The starting design is a 69-residue minibinder against a eukaryotic Tubulin/FtsZ GTPase domain-containing protein, of which the sequence here may be only a part.

Target: MREIVHIQAGQCGNQIGAKFWEVISDEHGIDPTGSYHGDSDLQLERINVYYNEATGNKYVPRAILVDLEPGTMDSVRSGPFGQIFRPDNFPL

Starting design: DSGYGVLRVRVPRRKLYRVLRYVFESGELAELWIDRDPSDPYVDLLFIFYSRSAMRRLSRRIFRIIEEN

In silico complex, binder last:
Amino acid sequence: MREIVHIQAGQCGNQIGAKFWEVISDEHGIDPTGSYHGDSDLQLERINVYYNEATGNKYVPRAILVDLEPGTMDSVRSGPFGQIFRPDNFPL
Amino acid sequence: DSGYGVLRVRVPRRKLYRVLRYVFESGELAELWIDRDPSDPYVDLLFIFYSRSAMRRLSRRIFRIIEEN
Repeated sequence: MREIVHIQAGQCGNQIGAKFWEVISDEHGIDPTGSYHGDSDLQLERINVYYNEATGNKYVPRAILVDLEPGTMDSVRSGPFGQIFRPDNFPL
Repeated sequence: DSGYGVLRVRVPRRKLYRVLRYVFESGELAELWIDRDPSDPYVDLLFIFYSRSAMRRLSRRIFRIIEEN
């Protein structure tokens, strides 16, 4: 199966990435907690390209966030979809 | 230099770690898209660098890494 992984680095890269995942999650019917609430089989088919499925039917972005200063991390996590990222998305 | 530099490259799986390590250690990377399929011996990478000059400089080393034995 095709998988697309996004790596966002530095302050600007992480700001762009946070906005990207907000837009893509909304488009695929995924809320900030990672739960799918859409009504389309096409959404479900494409979710696996961009997301890993986690315990409890949660979807976690195939994203890696790197080179975070404390201020950047706070900004990403306090944004509208900041909760969607899990510890595994932060390899440091 | 102005504007982001964009580089798309297909990298053999065996070279992936060295290419990524080099690029990450450079500090020039803003974004990376990794498009992979288990059946494909190559990985498609889309690098977005903070500048076009960085993209040009790093692309030469990236291709050299790919071409080494």

The binder lays its second strand alongside a target strand, with backbone hydrogen bonds from its A30, L32, I34 and R36 to target A9, I7, V5 and E3, respectively. On one face of this pairing, binder F24, L32 and I34 gather around target I7. On the other, binder W33 rests against target I4, H6 and F20. Salt bridges join binder D35 to target R2 and binder R36 to target E3.

All structures and all effects of edits are computed predictions, not measurements. Each design is made from, and compared with, the best so far, called the incumbent.

Q: What is the binding outcome of W33Y?

A: Impaired binding is predicted. Tryptophan covers target I4, H6 and F20, whereas the tyrosine design cannot be placed reliably. Its smaller, more polar ring may fill this patch less well.

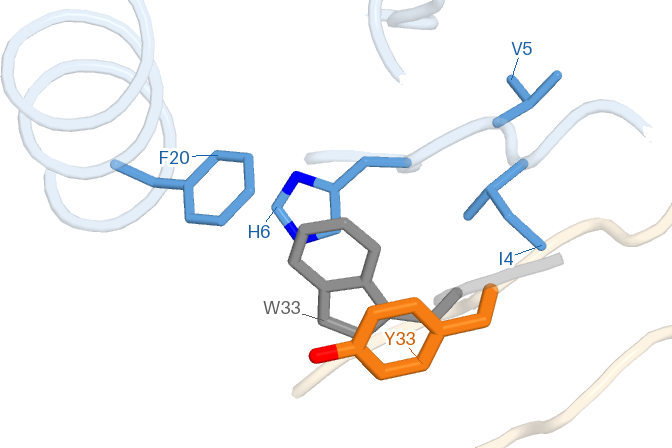
W33Y beside target I4, H6 and F20, with the old side chain in gray, the new in orange and target residues in blue. The close-ups each come from a single predicted structure, whose polar contacts are dashed; the description keeps to bonds found in a majority of the models.

Q: What effect does A30V have on binding to the target?

A: Favourable: predicted binding improves greatly. Valine keeps the backbone bond to target A9 and adds contact with target C12. That packing, and valine's preference for strands, probably outweigh the loss of a hydrogen bond from binder Y50 to the target A9 backbone. This design becomes the incumbent.

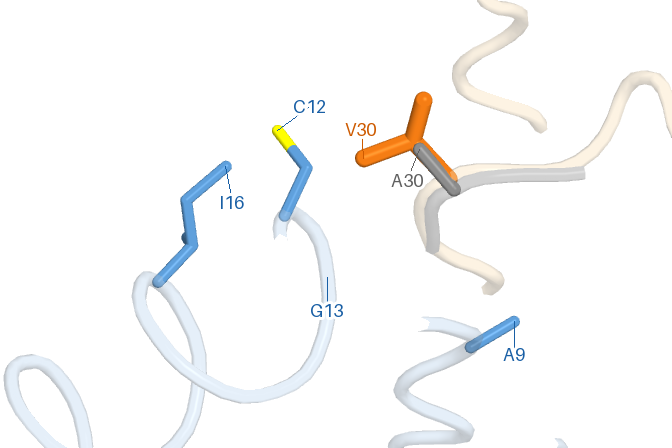
A30V with target A9, C12, G13 and I16.

Q: Do V30I and E31D make this a weaker binder?

A: Yes, much weaker in the prediction. Isoleucine keeps valine's contacts. Aspartate still hydrogen-bonds to target H6 but, one carbon shorter than glutamate, no longer reaches target I16. Either the lost reach or the added bulk could be responsible.

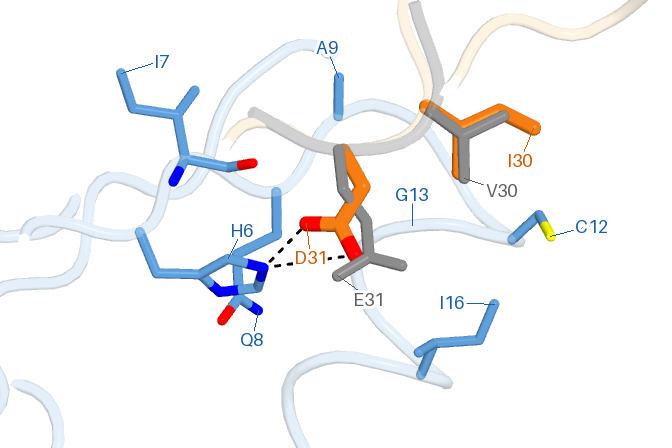
V30I and E31D with target H6, A9, C12 and I16.

Q: How does binding fare with L32Q and R36K?

A: Predicted binding is greatly impaired, and no dependable pose emerges. Glutamine puts a polar amide where leucine meets target I7, and lysine may not reproduce arginine's pairing with target E3. Their effects cannot be separated here.

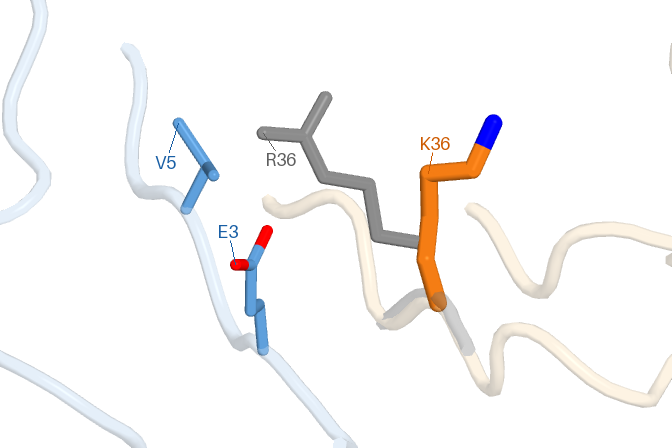
R36K near target E3 and V5.

Q: How do L32V and I34F affect binding?

A: Unfavourably: modelled binding suffers badly, and the binder's placement becomes uncertain. Both original side chains lie against target I7. Both replacements are also hydrophobic, which suggests that shape matters as well as greasiness.

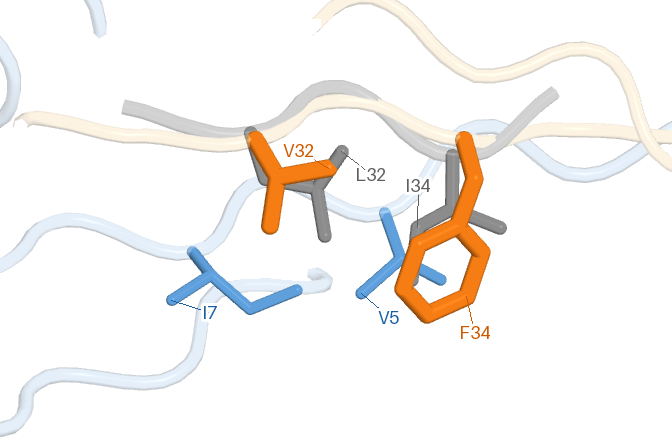
L32V and I34F with target V5 and I7.

Q: Does R36W weaken binding?

A: Yes, it is predicted to be far weaker. The backbone bond to target E3 survives, but the salt bridge and side-chain packing go, as does binder D37's contact with target R2. A neutral ring seems a poor substitute for a positive charge beside this glutamate.

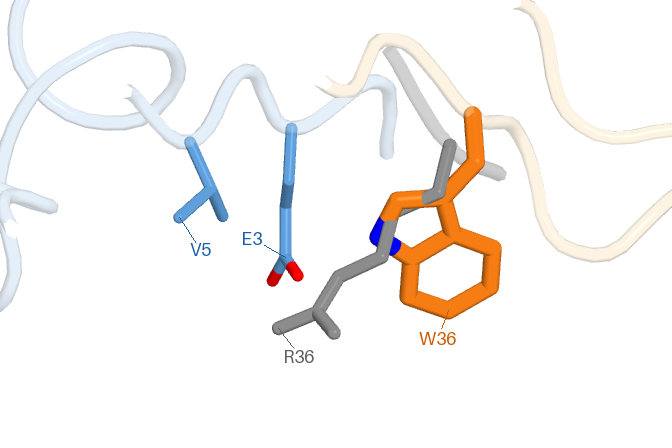
R36W with target E3 and V5.

Q: What is the binding outcome of F24N?

A: Greatly impaired binding is expected. Phenylalanine reaches from the binder's first helix to target I7, while asparagine only grazes target A9, V66 and L68. A small polar group probably offers little to these nonpolar neighbours.

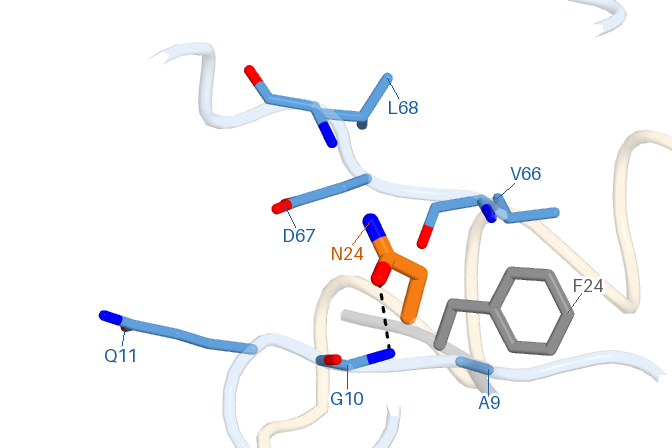
F24N with target A9, V66 and L68.

Q: What effect do V30A and L32K have?

A: A very unfavourable one in the prediction, with no reliable pose. Alanine gives back the earlier gain, yet the starting design docks with alanine there. L32K is the only difference from that design, so a charge against hydrophobic target I7 is the likely reason the pose is lost.

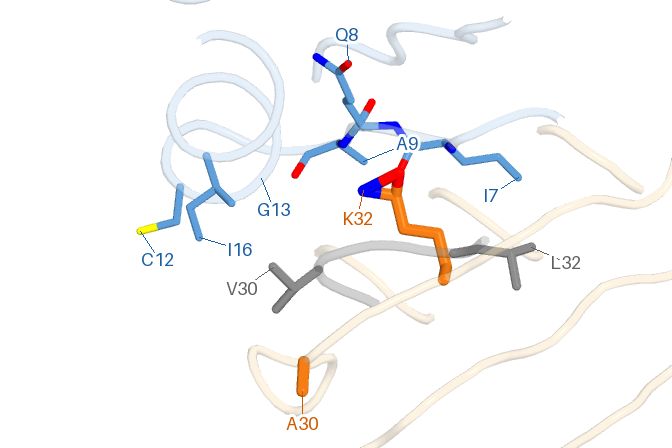
V30A and L32K with target I7, A9 and C12.

Q: Do R36M and Y50K make this a weaker binder?

A: Yes, computed binding is much weaker. Methionine keeps only the backbone bond to target E3, and binder D37 leaves target R2. Lysine gives up tyrosine's faint contact with target A9 and C12. The resemblance to R36W points to the missing salt bridge, though Y50K may contribute.

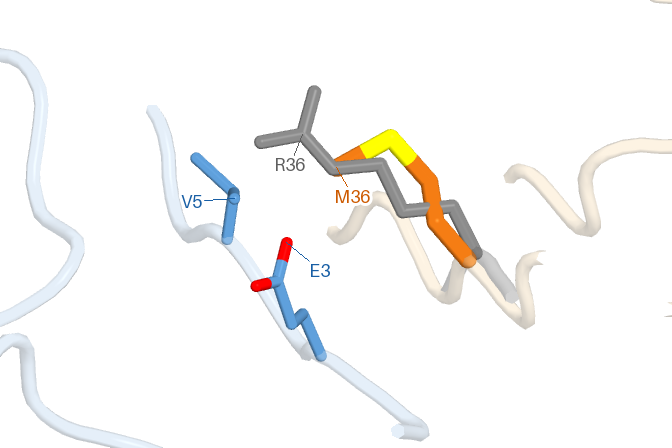
R36M beside target E3 and V5.

Q: How does binding fare with I34F alone?

A: It is predicted to be greatly impaired. Isoleucine bonds to the target V5 backbone and leans on target I7, but with phenylalanine no convincing arrangement is found. The ring may be too bulky, and it does this harm without L32V.

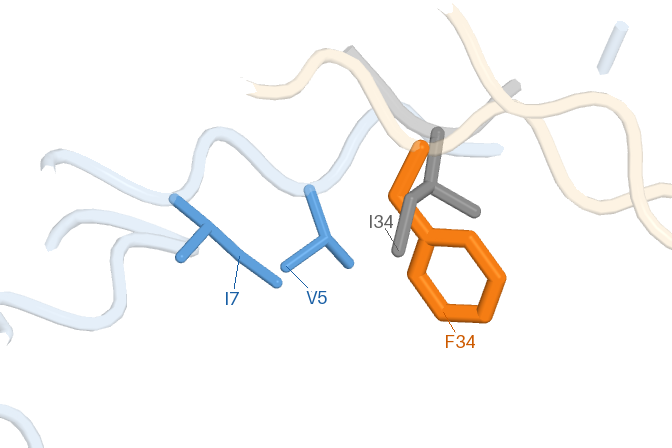
I34F beside target V5 and I7.

Q: How do L29Y and D35E affect binding?

A: Unfavourably: predicted binding falls sharply, leaving the pose unresolved. In the incumbent, L29 brushes target I7 and A9, while D35 pairs with target R2 and touches target I4. Glutamate preserves the charge, so extra size at either position is a possible cause.

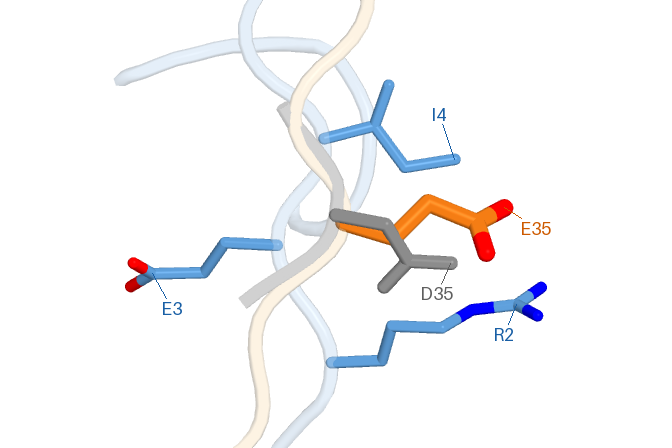
D35E with target R2, E3 and I4.

Q: Does I34K weaken binding?

A: Yes, greatly, according to the prediction, and the binder has no trustworthy placement. Lysine brings a charge to where isoleucine meets target I7. Taken with I34F, this suggests the position needs a side chain that is both nonpolar and compact.

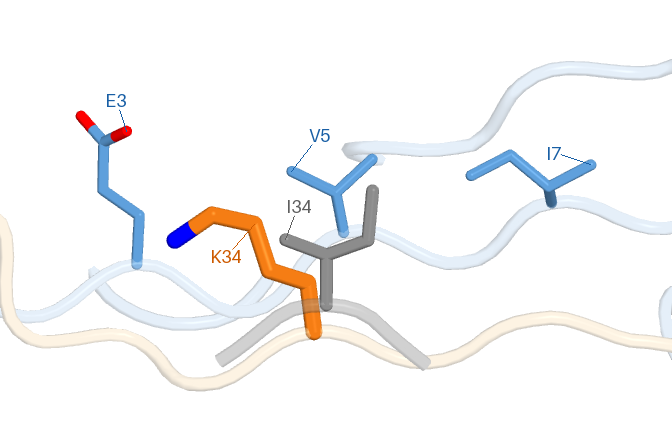
I34K with target E3, V5 and I7.

Q: What is the binding outcome of Y22F and F24L?

A: Improved binding is predicted. Binder position 22 has no lasting target contact before or after. Leucine only skims target I7 and V66, where phenylalanine sits against I7, and binder E31 loses contact with target I16. These contacts do not explain the gain, and neither edit can be credited alone. Both join A30V in the new incumbent.

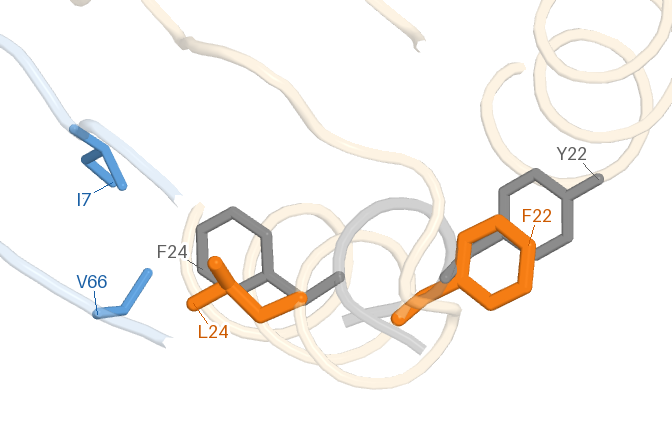
Y22F and F24L with target I7 and V66.

Q: What effect do Y4M and L29I have?

A: Unfavourable: modelled binding suffers greatly. Binder L29 now rests on target A9, which isoleucine hardly reaches, and methionine loses tyrosine's glancing contact with target C12. The different branching of isoleucine may matter, but either edit could carry the cost.

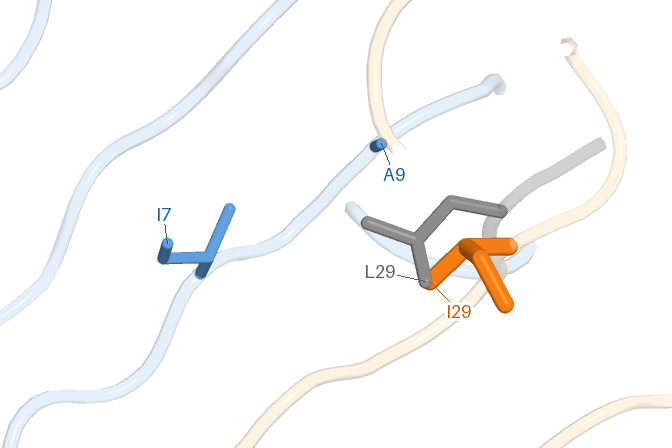
L29I near target I7 and A9.

Q: Does P38D make this a weaker binder?

A: No, predicted binding is about unchanged. Proline lies against target M1 and aspartate scarcely meets it, so this loop contact appears to count for little. The incumbent keeps proline.

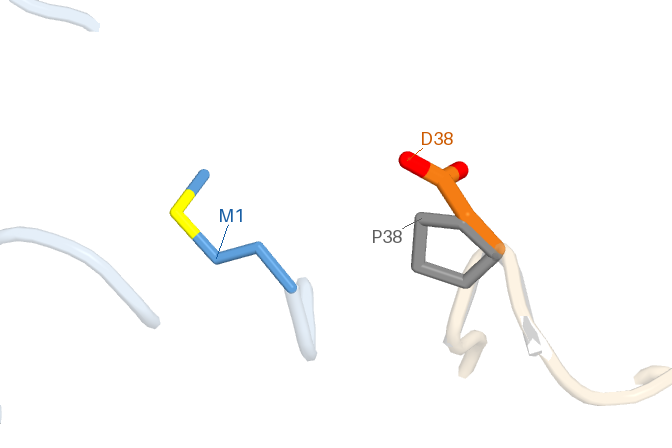
P38D beside target M1.

Q: How does binding fare with D35F?

A: Computed binding is impaired. Phenylalanine gains contact with target I4 but gives up the salt bridge to target R2, while binder D37 and P38 lose their hold on target R2 and M1. The new hydrophobic contact apparently does not repay those losses.

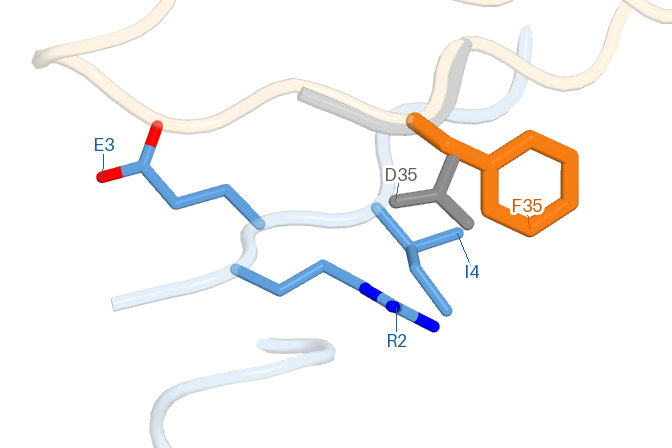
D35F with target R2, E3 and I4.

Q: How do W33F and R36A affect binding?

A: Unfavourably: a large drop is predicted. Phenylalanine keeps target H6 and F20 but misses I4, and alanine retains only the backbone bond to target E3. Binder Y4, E31 and D35 gain contacts with target C12, I16 and I4, respectively, but these seem unable to offset the smaller ring, the missing charge or both.

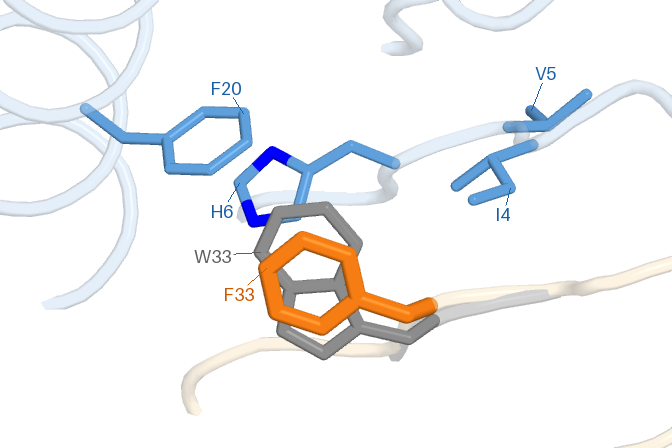
W33F with target I4, H6 and F20.

Q: Do L24A and L32N weaken binding?

A: Yes, it is expected to be far weaker, with no clear pose. Alanine shortens a side chain that lightly meets target I7 and V66, and asparagine puts an amide where leucine covers I7. Together they probably strip nonpolar cover from that patch.

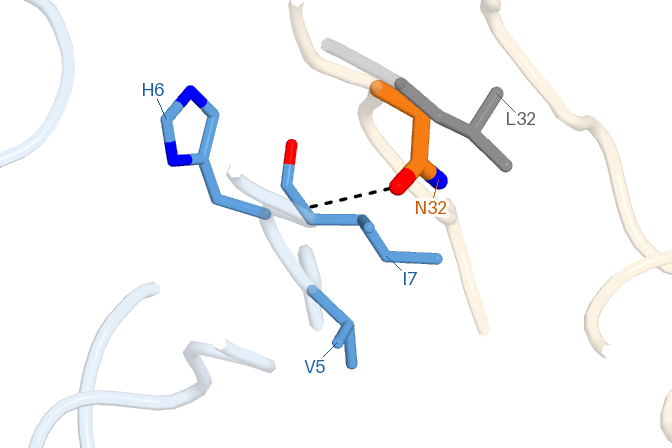
L32N with target V5, H6 and I7.

Q: What is the binding outcome of V30K and R36M?

A: Greatly impaired binding is predicted, and the design cannot be docked with confidence. Methionine cannot form arginine's salt bridge with target E3, and lysine adds a long, charged side chain where valine pairs with target A9. The earlier R36M design keeps a pose, which casts suspicion on V30K, though the designs also differ elsewhere.

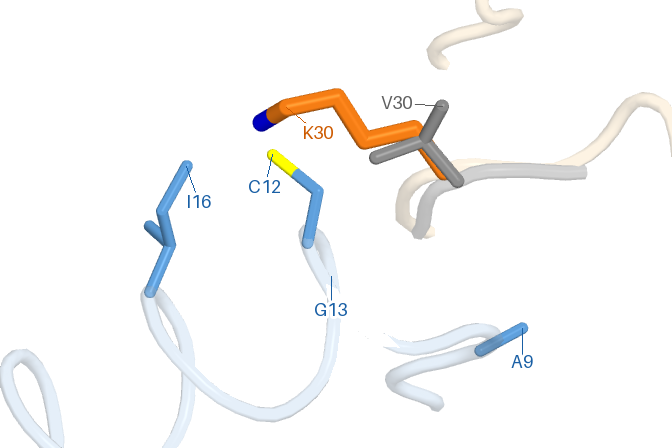
V30K with target A9, C12, G13 and I16.

The best design carries Y22F, F24L and A30V. It is predicted to bind far better than the start, with a confidently modelled interface.

Final design: DSGYGVLRVRVPRRKLYRVLRFVLESGELVELWIDRDPSDPYVDLLFIFYSRSAMRRLSRRIFRIIEEN

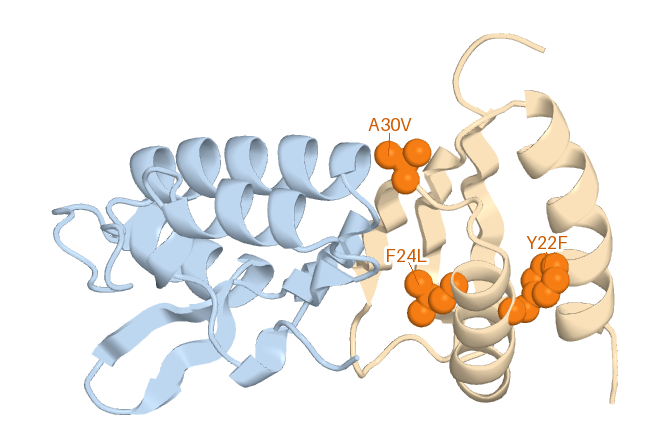
The final complex, with the target in pale blue, the binder in pale orange and the side chains changed by Y22F, F24L and A30V as orange spheres.

The predictions favour a binder strand whose positions 30, 32, 34 and 36 pair with the backbone of target A9, I7, V5 and E3. Along it they prefer valine at 30, leucine at 32 and isoleucine at 34, moderately sized nonpolar side chains, with the last two covering target I7. They also favour binder E31 against target H6, binder W33 across target I4, H6 and F20, and complementary charges from binder D35 and R36 to target R2 and E3. Outside the strand, the preferred binder has leucine at 29 and F22 together with L24, while position 38 tolerates aspartate.

The predictions disfavour designs with polar or charged side chains at binder positions 24, 30, 32 or 34, phenylalanine at 34, a smaller ring at 33, or either salt bridge removed, although some of this evidence comes only from paired edits.